Interviewer: The target is a glutaredoxin domain-containing protein from Bacillaceae, and the site is a chemical puzzle. Its helices carry the positive charges R18, K25, K26, K72 and K76 close to the acids E21 and E71, with W22, F69, A75, L79 and L80 offering scattered greasy surface. How does a nanobody satisfy the charges and still bury something? Here are the two chains, each numbered straight along the sequence shown.
Target: MSTSIIVYTQQSCSHCHRQMEWMNKKHIPFEERDISNEDCRNEFLDLEGKGTPLTLLKSKNTNEIITGFNEKMLAKRLLLD
Starting nanobody: QVQLQESGGGLVQAGGSLRLSCAVSGITVSDNVIYWYRQAPGKQRELVAIILDDGHTNYADSAKGRFTISRDNTKNTVYLQMDNLKPEDTAVYYCNADYGNGDYWGQGTQVTVSS

Structure prediction before any mutation:
């Protein structure tokens, strides 16, 4: 898989928990970045994040951002170039 | 009950082709996202191809240009056409779907590609 996936999260975010559980069940590798950490929070703000989970999908040709947990939106963007 | 059952696996020489089938009951394939995965011995299960409810398809880099996911809505069946097979494609292939809160997997079909 050439797409790297970063999920920006908060501890109190129930949708973050549900998304990460879904991604684990679907064998989708990702990196969690908790925005309680200052560097992760600065990244989240630089991405103009408005809420968690925020999912950054990085491919060779595109970066895409998904706000909130939406299984179909994630599925549509998995395996992007 | 939601059930997925893969078939069409077998032994094939490198360069050959196989078509896998995923027969689905309990849900409608055209209303749901259907996934193909594979798992080689000693490796983690990996996503190979996706067909969305609207018919949009995506492929892992290892599959692009060689594999085609499709469906026949009248048979409620999803296919994975695999062409130009390589020894590294040797794996158990699984189809998968989400429905409600459930995560449903077939039992898998073995594909073995000999050099």
């Amino acid at each position: 898989m050439s797409t790297s996936i970063i999920v920006y999260t908060q501890q109190s975010c129930s949708h973050c928990h549900r998304q990460m559980e879904w991604m684990n069940k679907k064998h989708i590798p990702f990196e969690e970045r908790d925005i309680s950490n200052e560097d992760c929070r600065n990244e989240f703000l630089d991405l103009e994040g408005k809420g968690t989970p925020l999912t950054l999908l990085k491919s060779k040709n595109t970066n895409e951002i998904i706000t909130g947990f939406n299984e179909k939106m994630l599925a549509k963007r998995l395996l992007l170039d | 009950q939601v059930q997925l059952q893969e078939s069409g696996g077998g032994l094939v020489q490198a360069g050959g082709s196989l078509r896998l089938s995923c027969a689905v009951s309990g849900i409608t394939v055209s209303d749901n996202v259907i996934y193909w995965y594979r798992q080689a011995p000693g490796k983690q299960r990996e996503l190979v191809a996706i067909i969305l409810d609207d018919g949009h398809t995506n492929y892992a880099d290892s599959a692009k240009g060689r594999f085609t996911i499709s469906r026949d809505n009248t048979k409620n069946t999803v296919y994975l056409q695999m062409d130009n097979l390589k020894p590294e494609d040797t794996a158990v292939y699984y189809c998968n779907a989400d429905y409600g809160n459930g995560d449903y997997w077939g039992q898998g079909t073995q594909v073995t590609v000999s050099s």

Designer: At the start, the nanobody leans on polar contacts. D53 and D98 form salt bridges with target K72 and K26, N96 hydrogen-bonds to K26, and Y35 packs against K26 and A75. One caution: both the structures and the effect of each mutation are computed, read from how a structure prediction model scores the interface, and nothing here is measured.

Interviewer: Take N96Y first. N96 is in CDR3, hydrogen-bonded to target K26. What does a tyrosine do there?

Designer: Predicted affinity falls sharply, so the parent sequence stays as it is. The asparagine's hydrogen bond to K26 has no dependable replacement, because the model can't place Y96 with confidence. Tyrosine is much larger, and a likely reason is that the space beside K26 doesn't accommodate it.

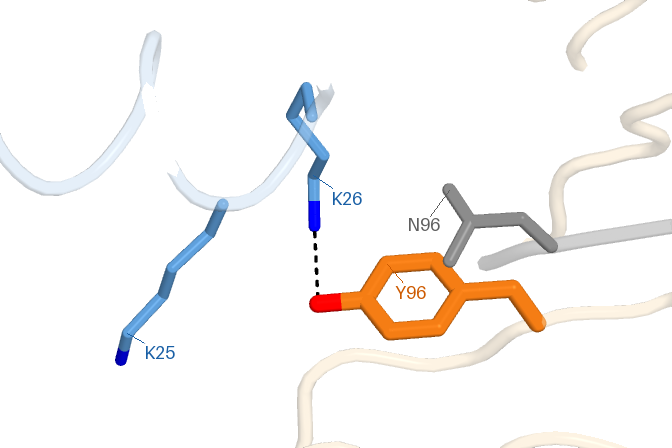
The N96Y mutation in close-up, with the old side chain in gray, the new one in orange and target residues K25 and K26 in blue. The close-ups each come from a single predicted structure, whose polar contacts are dashed; the text counts only contacts that most of the models share.

Interviewer: Next, N58S in CDR2. N58 hydrogen-bonds to the backbone of target K76 and L78 and packs against L79. What follows from shortening it to serine?

Designer: This mutant ranks better and becomes the parent sequence. That is surprising from the contacts alone: the hydrogen bonds go, and S58 only grazes L79. One change does point the right way, since the binder's D61 no longer sits close to the target's D81, a pairing of like charges. Relief there may contribute, but the contacts don't fully account for the gain.

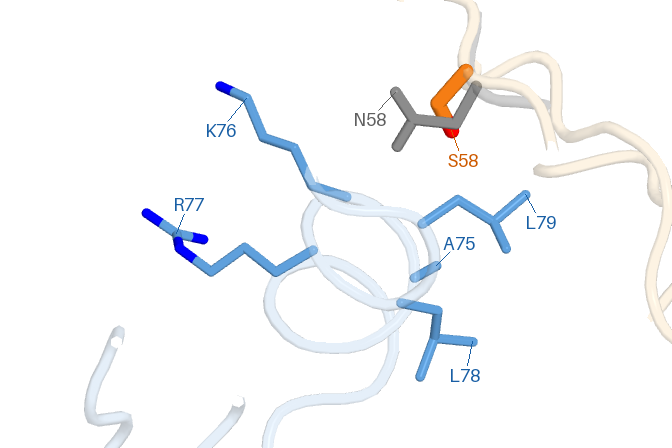
The N58S mutation, shown with target residues A75, K76, R77, L78 and L79.

Interviewer: Now three mutations together: L52F in CDR2, with D98F and N101Y in CDR3. L52 packs on target K76. D98 has a salt bridge to K26 and a hydrogen bond to W22, but lies near the acid E71. N101 hardly meets K25. How does the trio do?

Designer: Predicted affinity rises, and all three mutations carry forward. The nanobody shifts on the target. F98 now packs on E21, W22 and F69, Y101 packs on H17 and R18, and F52 covers K72 as well as K76. Y35 also gains hydrogen bonds to W22 and E71, while V33 reaches E71. The added aromatic surface probably helps, and an acid no longer faces E71, but nothing here says which mutation matters most.

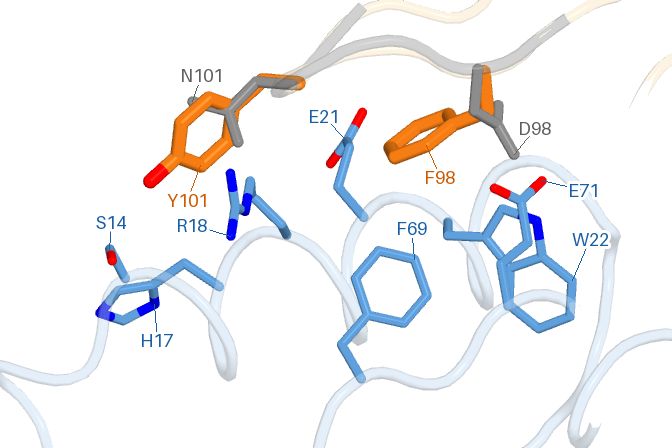
The D98F and N101Y mutations, with the old binder laid onto the new pose, near target residues S14, H17, R18, E21, W22, F69 and E71.

Interviewer: The next mutant combines V33I in CDR1 with F98D and G102S in CDR3. V33 packs on target E71, F98 on E21, W22 and F69, and G102 has no steady contact. What happens?

Designer: It ranks far worse than the parent sequence, which is kept. D98 recovers the salt bridge to K26 and the hydrogen bond to W22, but it also returns to the neighborhood of E71, and the packing on F69 and E21 is gone. The pose moves again, and Y35 loses its hydrogen bond to W22. I33 still packs on E71 and adds K72, while S102 touches nothing steadily. Losing the aromatic at 98 is a plausible cause, though the three mutations can't be separated.

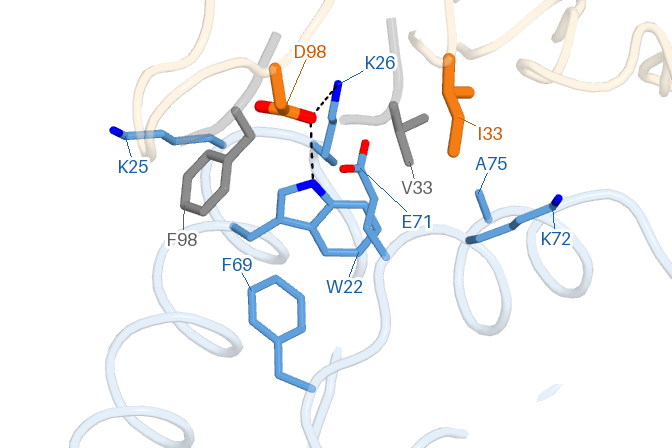
The F98D and V33I mutations, with target residues W22, K25, K26, F69, E71, K72 and A75.

Interviewer: Then Y35H in CDR1, D53E in CDR2 and N96Y in CDR3, all at once. Y35 hydrogen-bonds to target W22 and E71 and packs on K26 and L79, D53 grazes K72, and N96 still holds K26. And the result?

Designer: A steep drop in predicted affinity, with the parent sequence unchanged. None of the three new side chains has a trustworthy position. N96Y also does badly alone in the original framework, so it may well contribute here, but this mutant can't apportion the loss among the three.

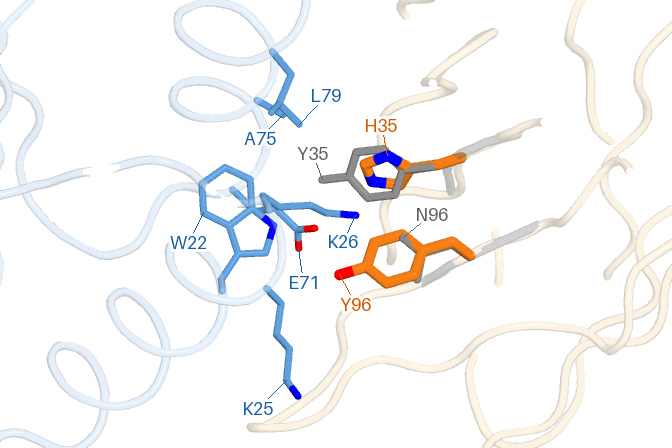
The Y35H and N96Y mutations, with the variant laid onto the earlier design's pose, near target residues W22, K25, K26, E71, A75 and L79.

Interviewer: Y35V changes that CDR1 position by itself. Can a small greasy side chain stand in for the tyrosine?

Designer: Not according to the prediction: the mutant ranks far worse, and Y35 stays. The tyrosine both hydrogen-bonds to target W22 and E71 and packs on K26 and L79. Valine's side chain can't hydrogen-bond and offers less surface, which probably explains why the model finds no convincing position for it.

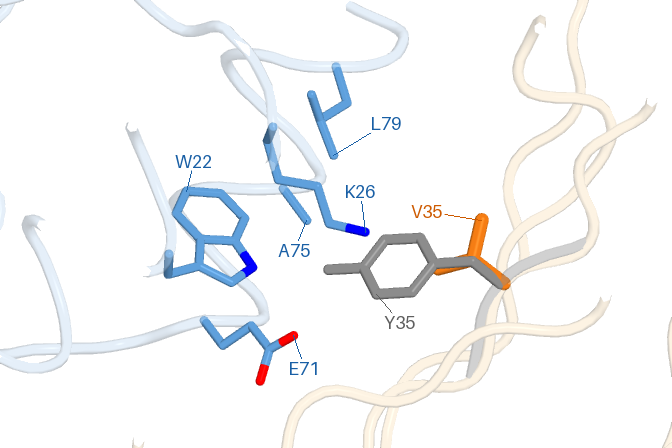
The Y35V mutation, with the variant laid onto the earlier design's pose, near target residues W22, K26, E71, A75 and L79.

Interviewer: F52Y in CDR2 keeps the ring and adds a hydroxyl. F52 packs on target K72 and K76. Does the extra polar group matter?

Designer: Predicted affinity falls a long way, so F52 remains in the parent sequence. The phenylalanine's packing on the two lysines is clear, whereas Y52 can't be placed reliably. The contacts don't show why so small an addition costs so much.

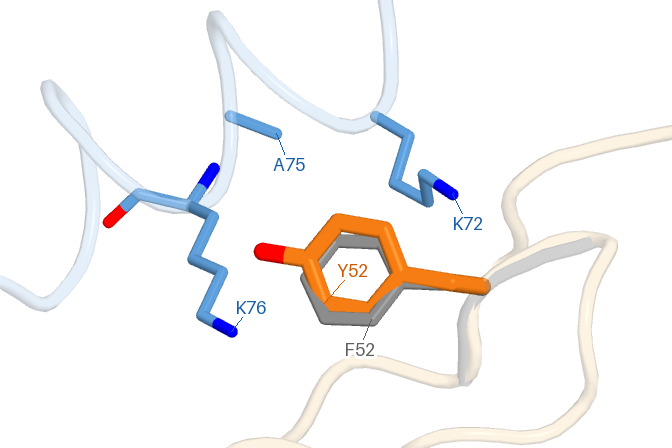
The F52Y mutation, with the variant laid onto the earlier design's pose, beside target residues K72, A75 and K76.

Interviewer: D103W puts a large aromatic in CDR3, where D103 packs on target K25. How does that fare?

Designer: Far worse than the parent sequence, which keeps its aspartate. W103 has no reliable position. D103 is an acid among lysines, and in the starting design it forms a salt bridge to K26. Tryptophan gives up that negative charge and adds bulk, and either could be responsible.

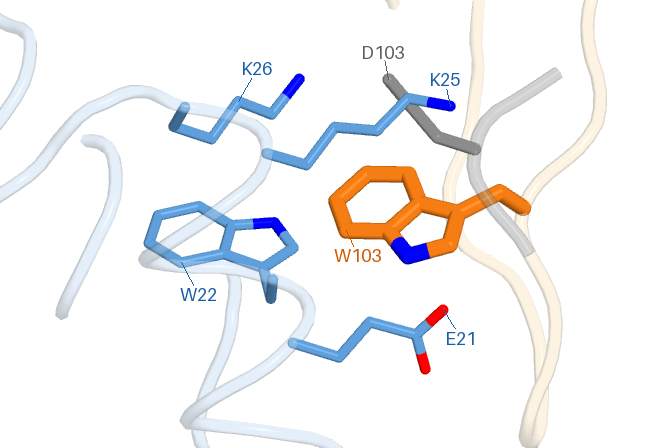
The D103W mutation, with target residues E21, W22, K25 and K26.

Interviewer: Back to CDR2 with F52L, which restores the starting residue at 52 in the current parent. What does swapping the ring for a branched chain do?

Designer: It leaves predicted affinity about the same, and the parent sequence keeps F52. L52 packs on target K72 and K76 just as the phenylalanine does. I50 gains packing on L79 and D53 on K72, without a visible benefit. Greasy contact with the lysines seems to be enough here, with no special need for a ring.

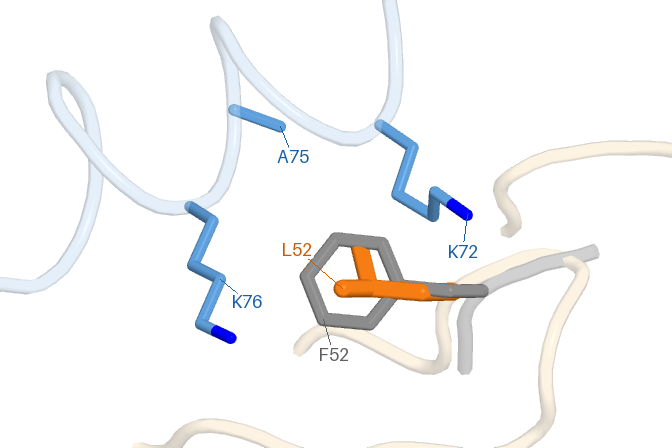
The F52L mutation, beside target residues K72, A75 and K76.

Interviewer: Y35R gives CDR1 a long, charged side chain instead of the tyrosine that contacts target W22, E71, K26 and L79. Does the charge find a partner?

Designer: The mutant ranks far worse, and the parent sequence holds. E71 might look like a partner, but R35 has no confident placement. An arginine also brings positive charge toward K26, a likely penalty, and it lacks tyrosine's aromatic ring.

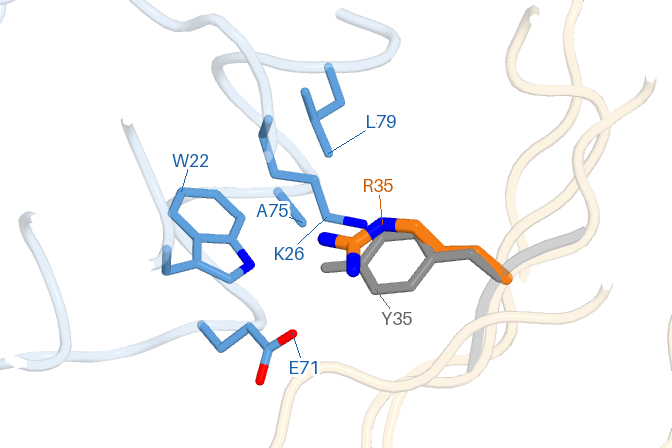
The Y35R mutation, with the variant laid onto the earlier design's pose, near target residues W22, K26, E71, A75 and L79.

Interviewer: Another triple: F52D in CDR2, with N96H and Y101I in CDR3. They replace packing on target K72 and K76, a hydrogen bond to K26, and packing on H17 and R18. Where does that land?

Designer: It ranks worse, so none of the three is carried forward. D52 still packs on K72 but loses K76. H96 keeps the hydrogen bond to K26. I101 trades H17 for E21, keeps R18, and makes a backbone hydrogen bond to K25. D103 even regains its salt bridge to K26, while Y37 loses its hydrogen bond there. Reduced packing at 52 may hurt, but the mutations come as a set.

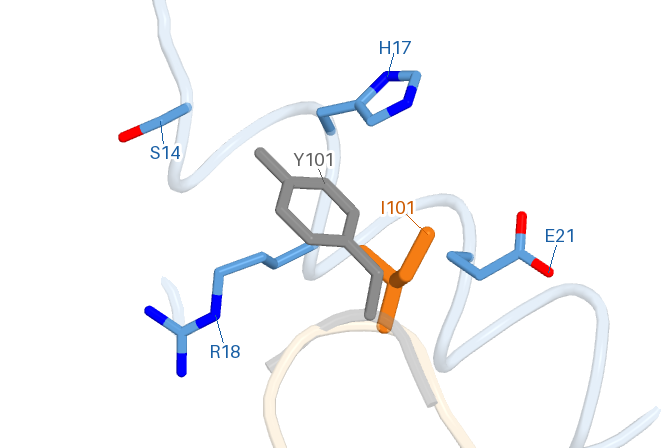
The Y101I mutation, with target residues S14, H17, R18 and E21.

Interviewer: D54R reverses the charge in CDR2. D54 packs on target K72 and forms a salt bridge with it. What then?

Designer: Predicted affinity plunges, and D54 is retained. The reason is probably simple: arginine sets positive charge against a lysine, where the aspartate offers an opposite one. The model settles on no dependable position for R54.

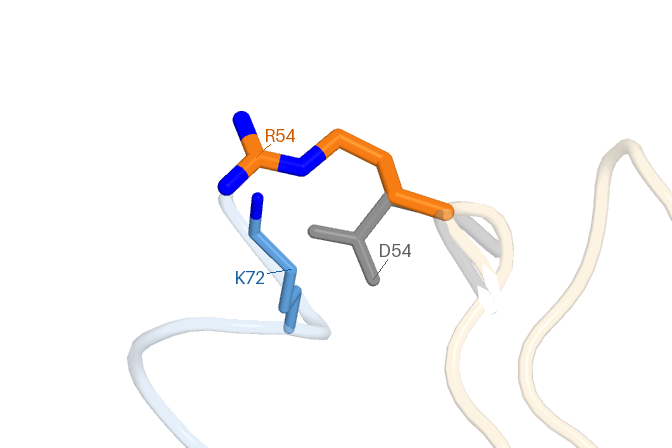
The D54R mutation, with the variant laid onto the earlier design's pose, beside target residue K72.

Interviewer: H56T is nearby in CDR2. H56 has no steady contact with the target. Does threonine find one?

Designer: The mutant ranks better, and T56 joins the parent sequence. T56 hydrogen-bonds to target K72, the same lysine that D54 engages. A small polar side chain gaining a partner where the histidine has none is a reasonable explanation.

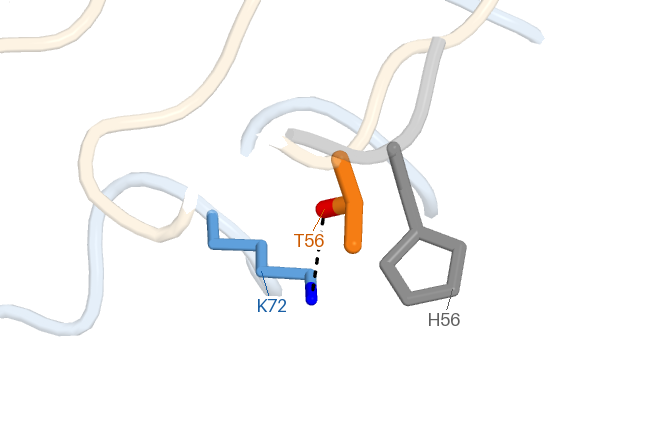
The H56T mutation, beside target residue K72.

Interviewer: With T56 in place, D54W replaces the aspartate's salt bridge to target K72 with a big aromatic. Can packing compensate?

Designer: Apparently not: predicted affinity falls heavily and the parent sequence stands. W54 does pack on K72, but the salt bridge disappears, and so does T56's hydrogen bond to the same lysine. Contact without the negative charge seems a poor exchange.

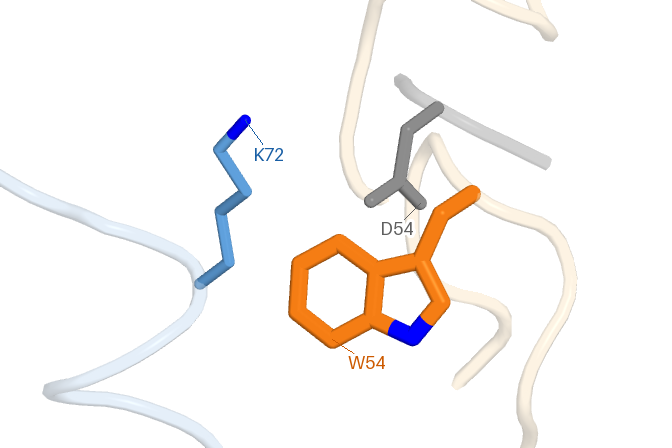
The D54W mutation, beside target residue K72.

Interviewer: Next come I50W in CDR2 and Y101N and D103E in CDR3. I50 packs on target L80, Y101 on H17 and R18, and D103 on K25. What is the combined effect?

Designer: Far worse, with the parent sequence kept. None of the three new side chains settles in a credible position. Asparagine at 101 gives up aromatic surface and tryptophan at 50 adds bulk, but the mutant doesn't reveal which change does the damage. D103E keeps the charge, so it is no clear culprit either.

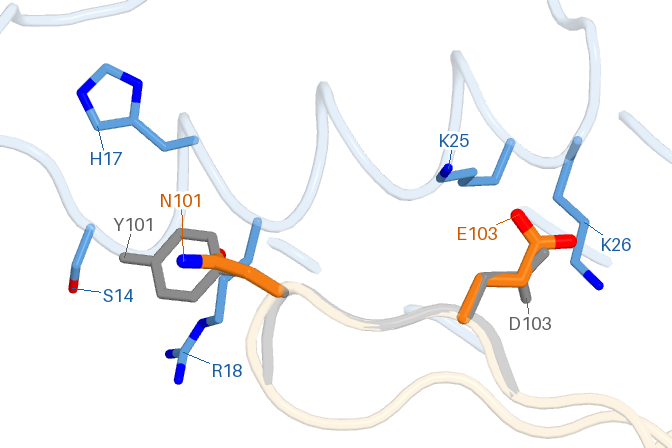
The Y101N and D103E mutations, with the variant laid onto the earlier design's pose, near target residues S14, H17, R18, K25 and K26.

Interviewer: F98W in CDR3 exchanges one aromatic for a larger one. F98 packs on target R18, E21, W22 and F69. Is more surface useful?

Designer: The prediction says no, ranking it far worse, so F98 stays. W98 still packs on E21, W22 and F69, swapping R18 for K25. Elsewhere, Y35 loses its hydrogen bond to W22, T56 loses K72 and D103 loses K25, although D54 gains a salt bridge to K76. The larger ring system probably disturbs its neighbors.

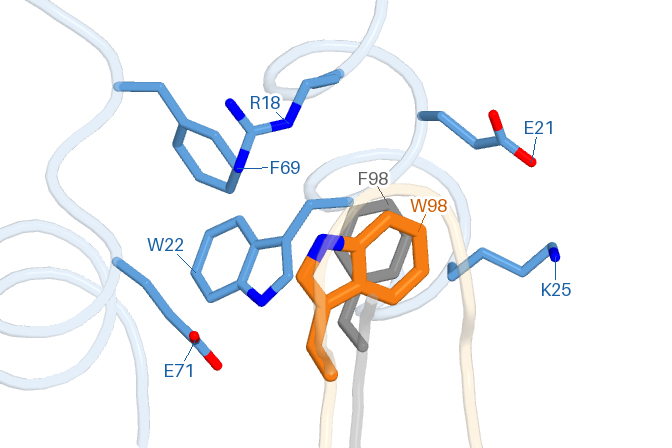
The F98W mutation, with target residues R18, E21, W22, K25, F69 and E71.

Interviewer: Y35Q keeps a polar side chain in CDR1 but drops the ring. Y35 hydrogen-bonds to target W22 and E71 and packs on K26. Is polarity sufficient?

Designer: Predicted affinity drops steeply, and the tyrosine is kept. Glutamine can hydrogen-bond in principle, yet the model gives Q35 no firm position. The missing aromatic surface is the likeliest difference.

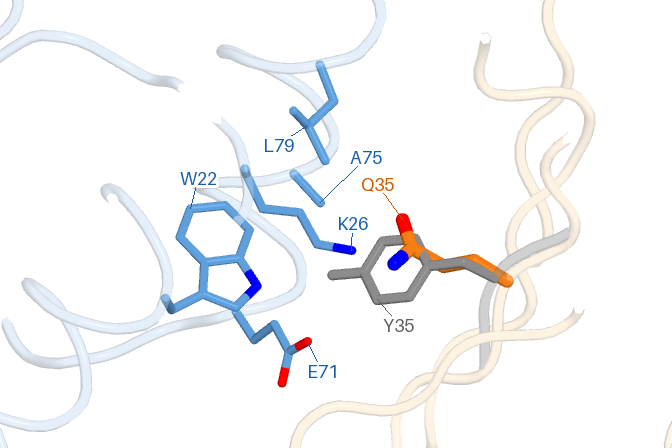
The Y35Q mutation, with the variant laid onto the earlier design's pose, near target residues W22, K26, E71, A75 and L79.

Interviewer: And Y35L in CDR1 with F52Y and S58E in CDR2? S58 only brushes target K76 and L80, so a glutamate might meet the lysine.

Designer: That mutant ranks far worse, and the parent sequence is untouched. No contact between E58 and K76 can be trusted, and L35 and Y52 are equally uncertain. Leucine can't supply tyrosine's hydrogen bonds, and F52Y is already costly alone, so S58E can't be judged from this set.

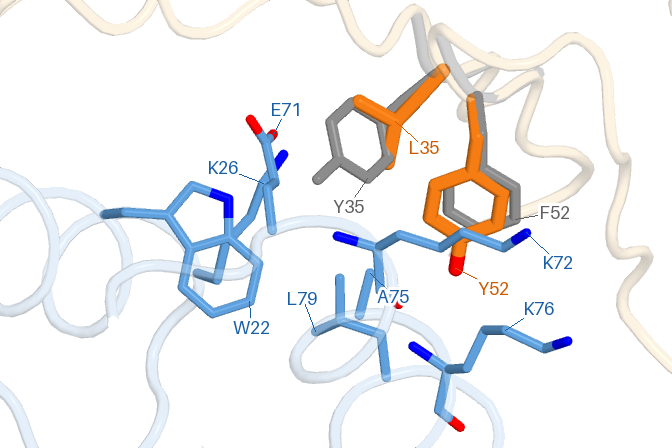
The F52Y and Y35L mutations, with the variant laid onto the earlier design's pose, near target residues W22, K26, E71, K72, A75, K76 and L79.

Interviewer: So which sequence stands as the overall best?

Designer: The parent sequence carrying L52F, H56T, N58S, D98F and N101Y. It ranks far better than the starting design, with a confidently modelled interface, though whether it really binds is unknown.
Best design: QVQLQESGGGLVQAGGSLRLSCAVSGITVSDNVIYWYRQAPGKQRELVAIIFDDGTTSYADSAKGRFTISRDNTKNTVYLQMDNLKPEDTAVYYCNAFYGYGDYWGQGTQVTVSS

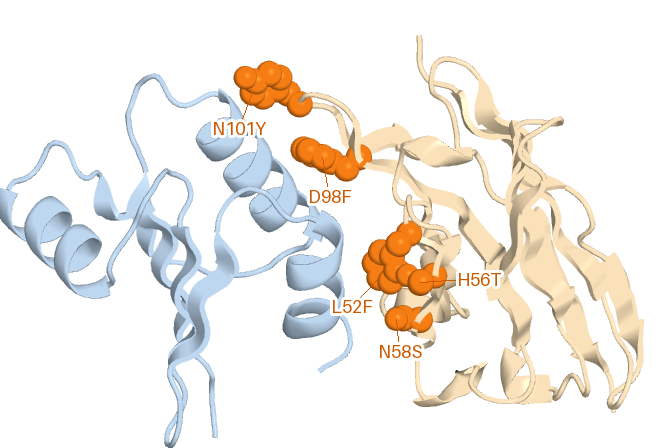
The whole final complex, with the target in pale blue, the binder in pale orange and the side chains that differ from the start as orange spheres.

Interviewer: What does this target want from a binder, then?

Designer: The predictions favor a tyrosine at 35, which combines hydrogen bonds to target W22 and E71 with packing on K26. Valine, arginine and glutamine each fail there alone; histidine and leucine appear only in losing combinations. At 98 they favor phenylalanine against W22, F69, E21 and R18. Tryptophan is too much, and aspartate does poorly when it returns alongside other changes.

Around the lysines, they favor an acid at 54 for K72, with a small hydrogen-bonding threonine beside it at 56. Avoid arginine or tryptophan at 54. Keep aspartate at 103 near K25 rather than tryptophan; glutamate there is unresolved. At 96, asparagine holds K26, and tyrosine is costly. Histidine keeps that hydrogen bond, but only within a weaker-ranked set.

Position 52 wants a greasy side chain over K72 and K76: phenylalanine and leucine rank alike, while tyrosine does badly. Serine at 58 is favored over asparagine, even though the contacts don't fully say why. Tyrosine at 101 covers H17 and R18, but its own contribution is never isolated. The broad lesson is to match the lysines with well-placed acids and small polar groups, put aromatics of the right size by W22 and F69, and not assume that a bigger side chain or an extra contact means stronger predicted binding.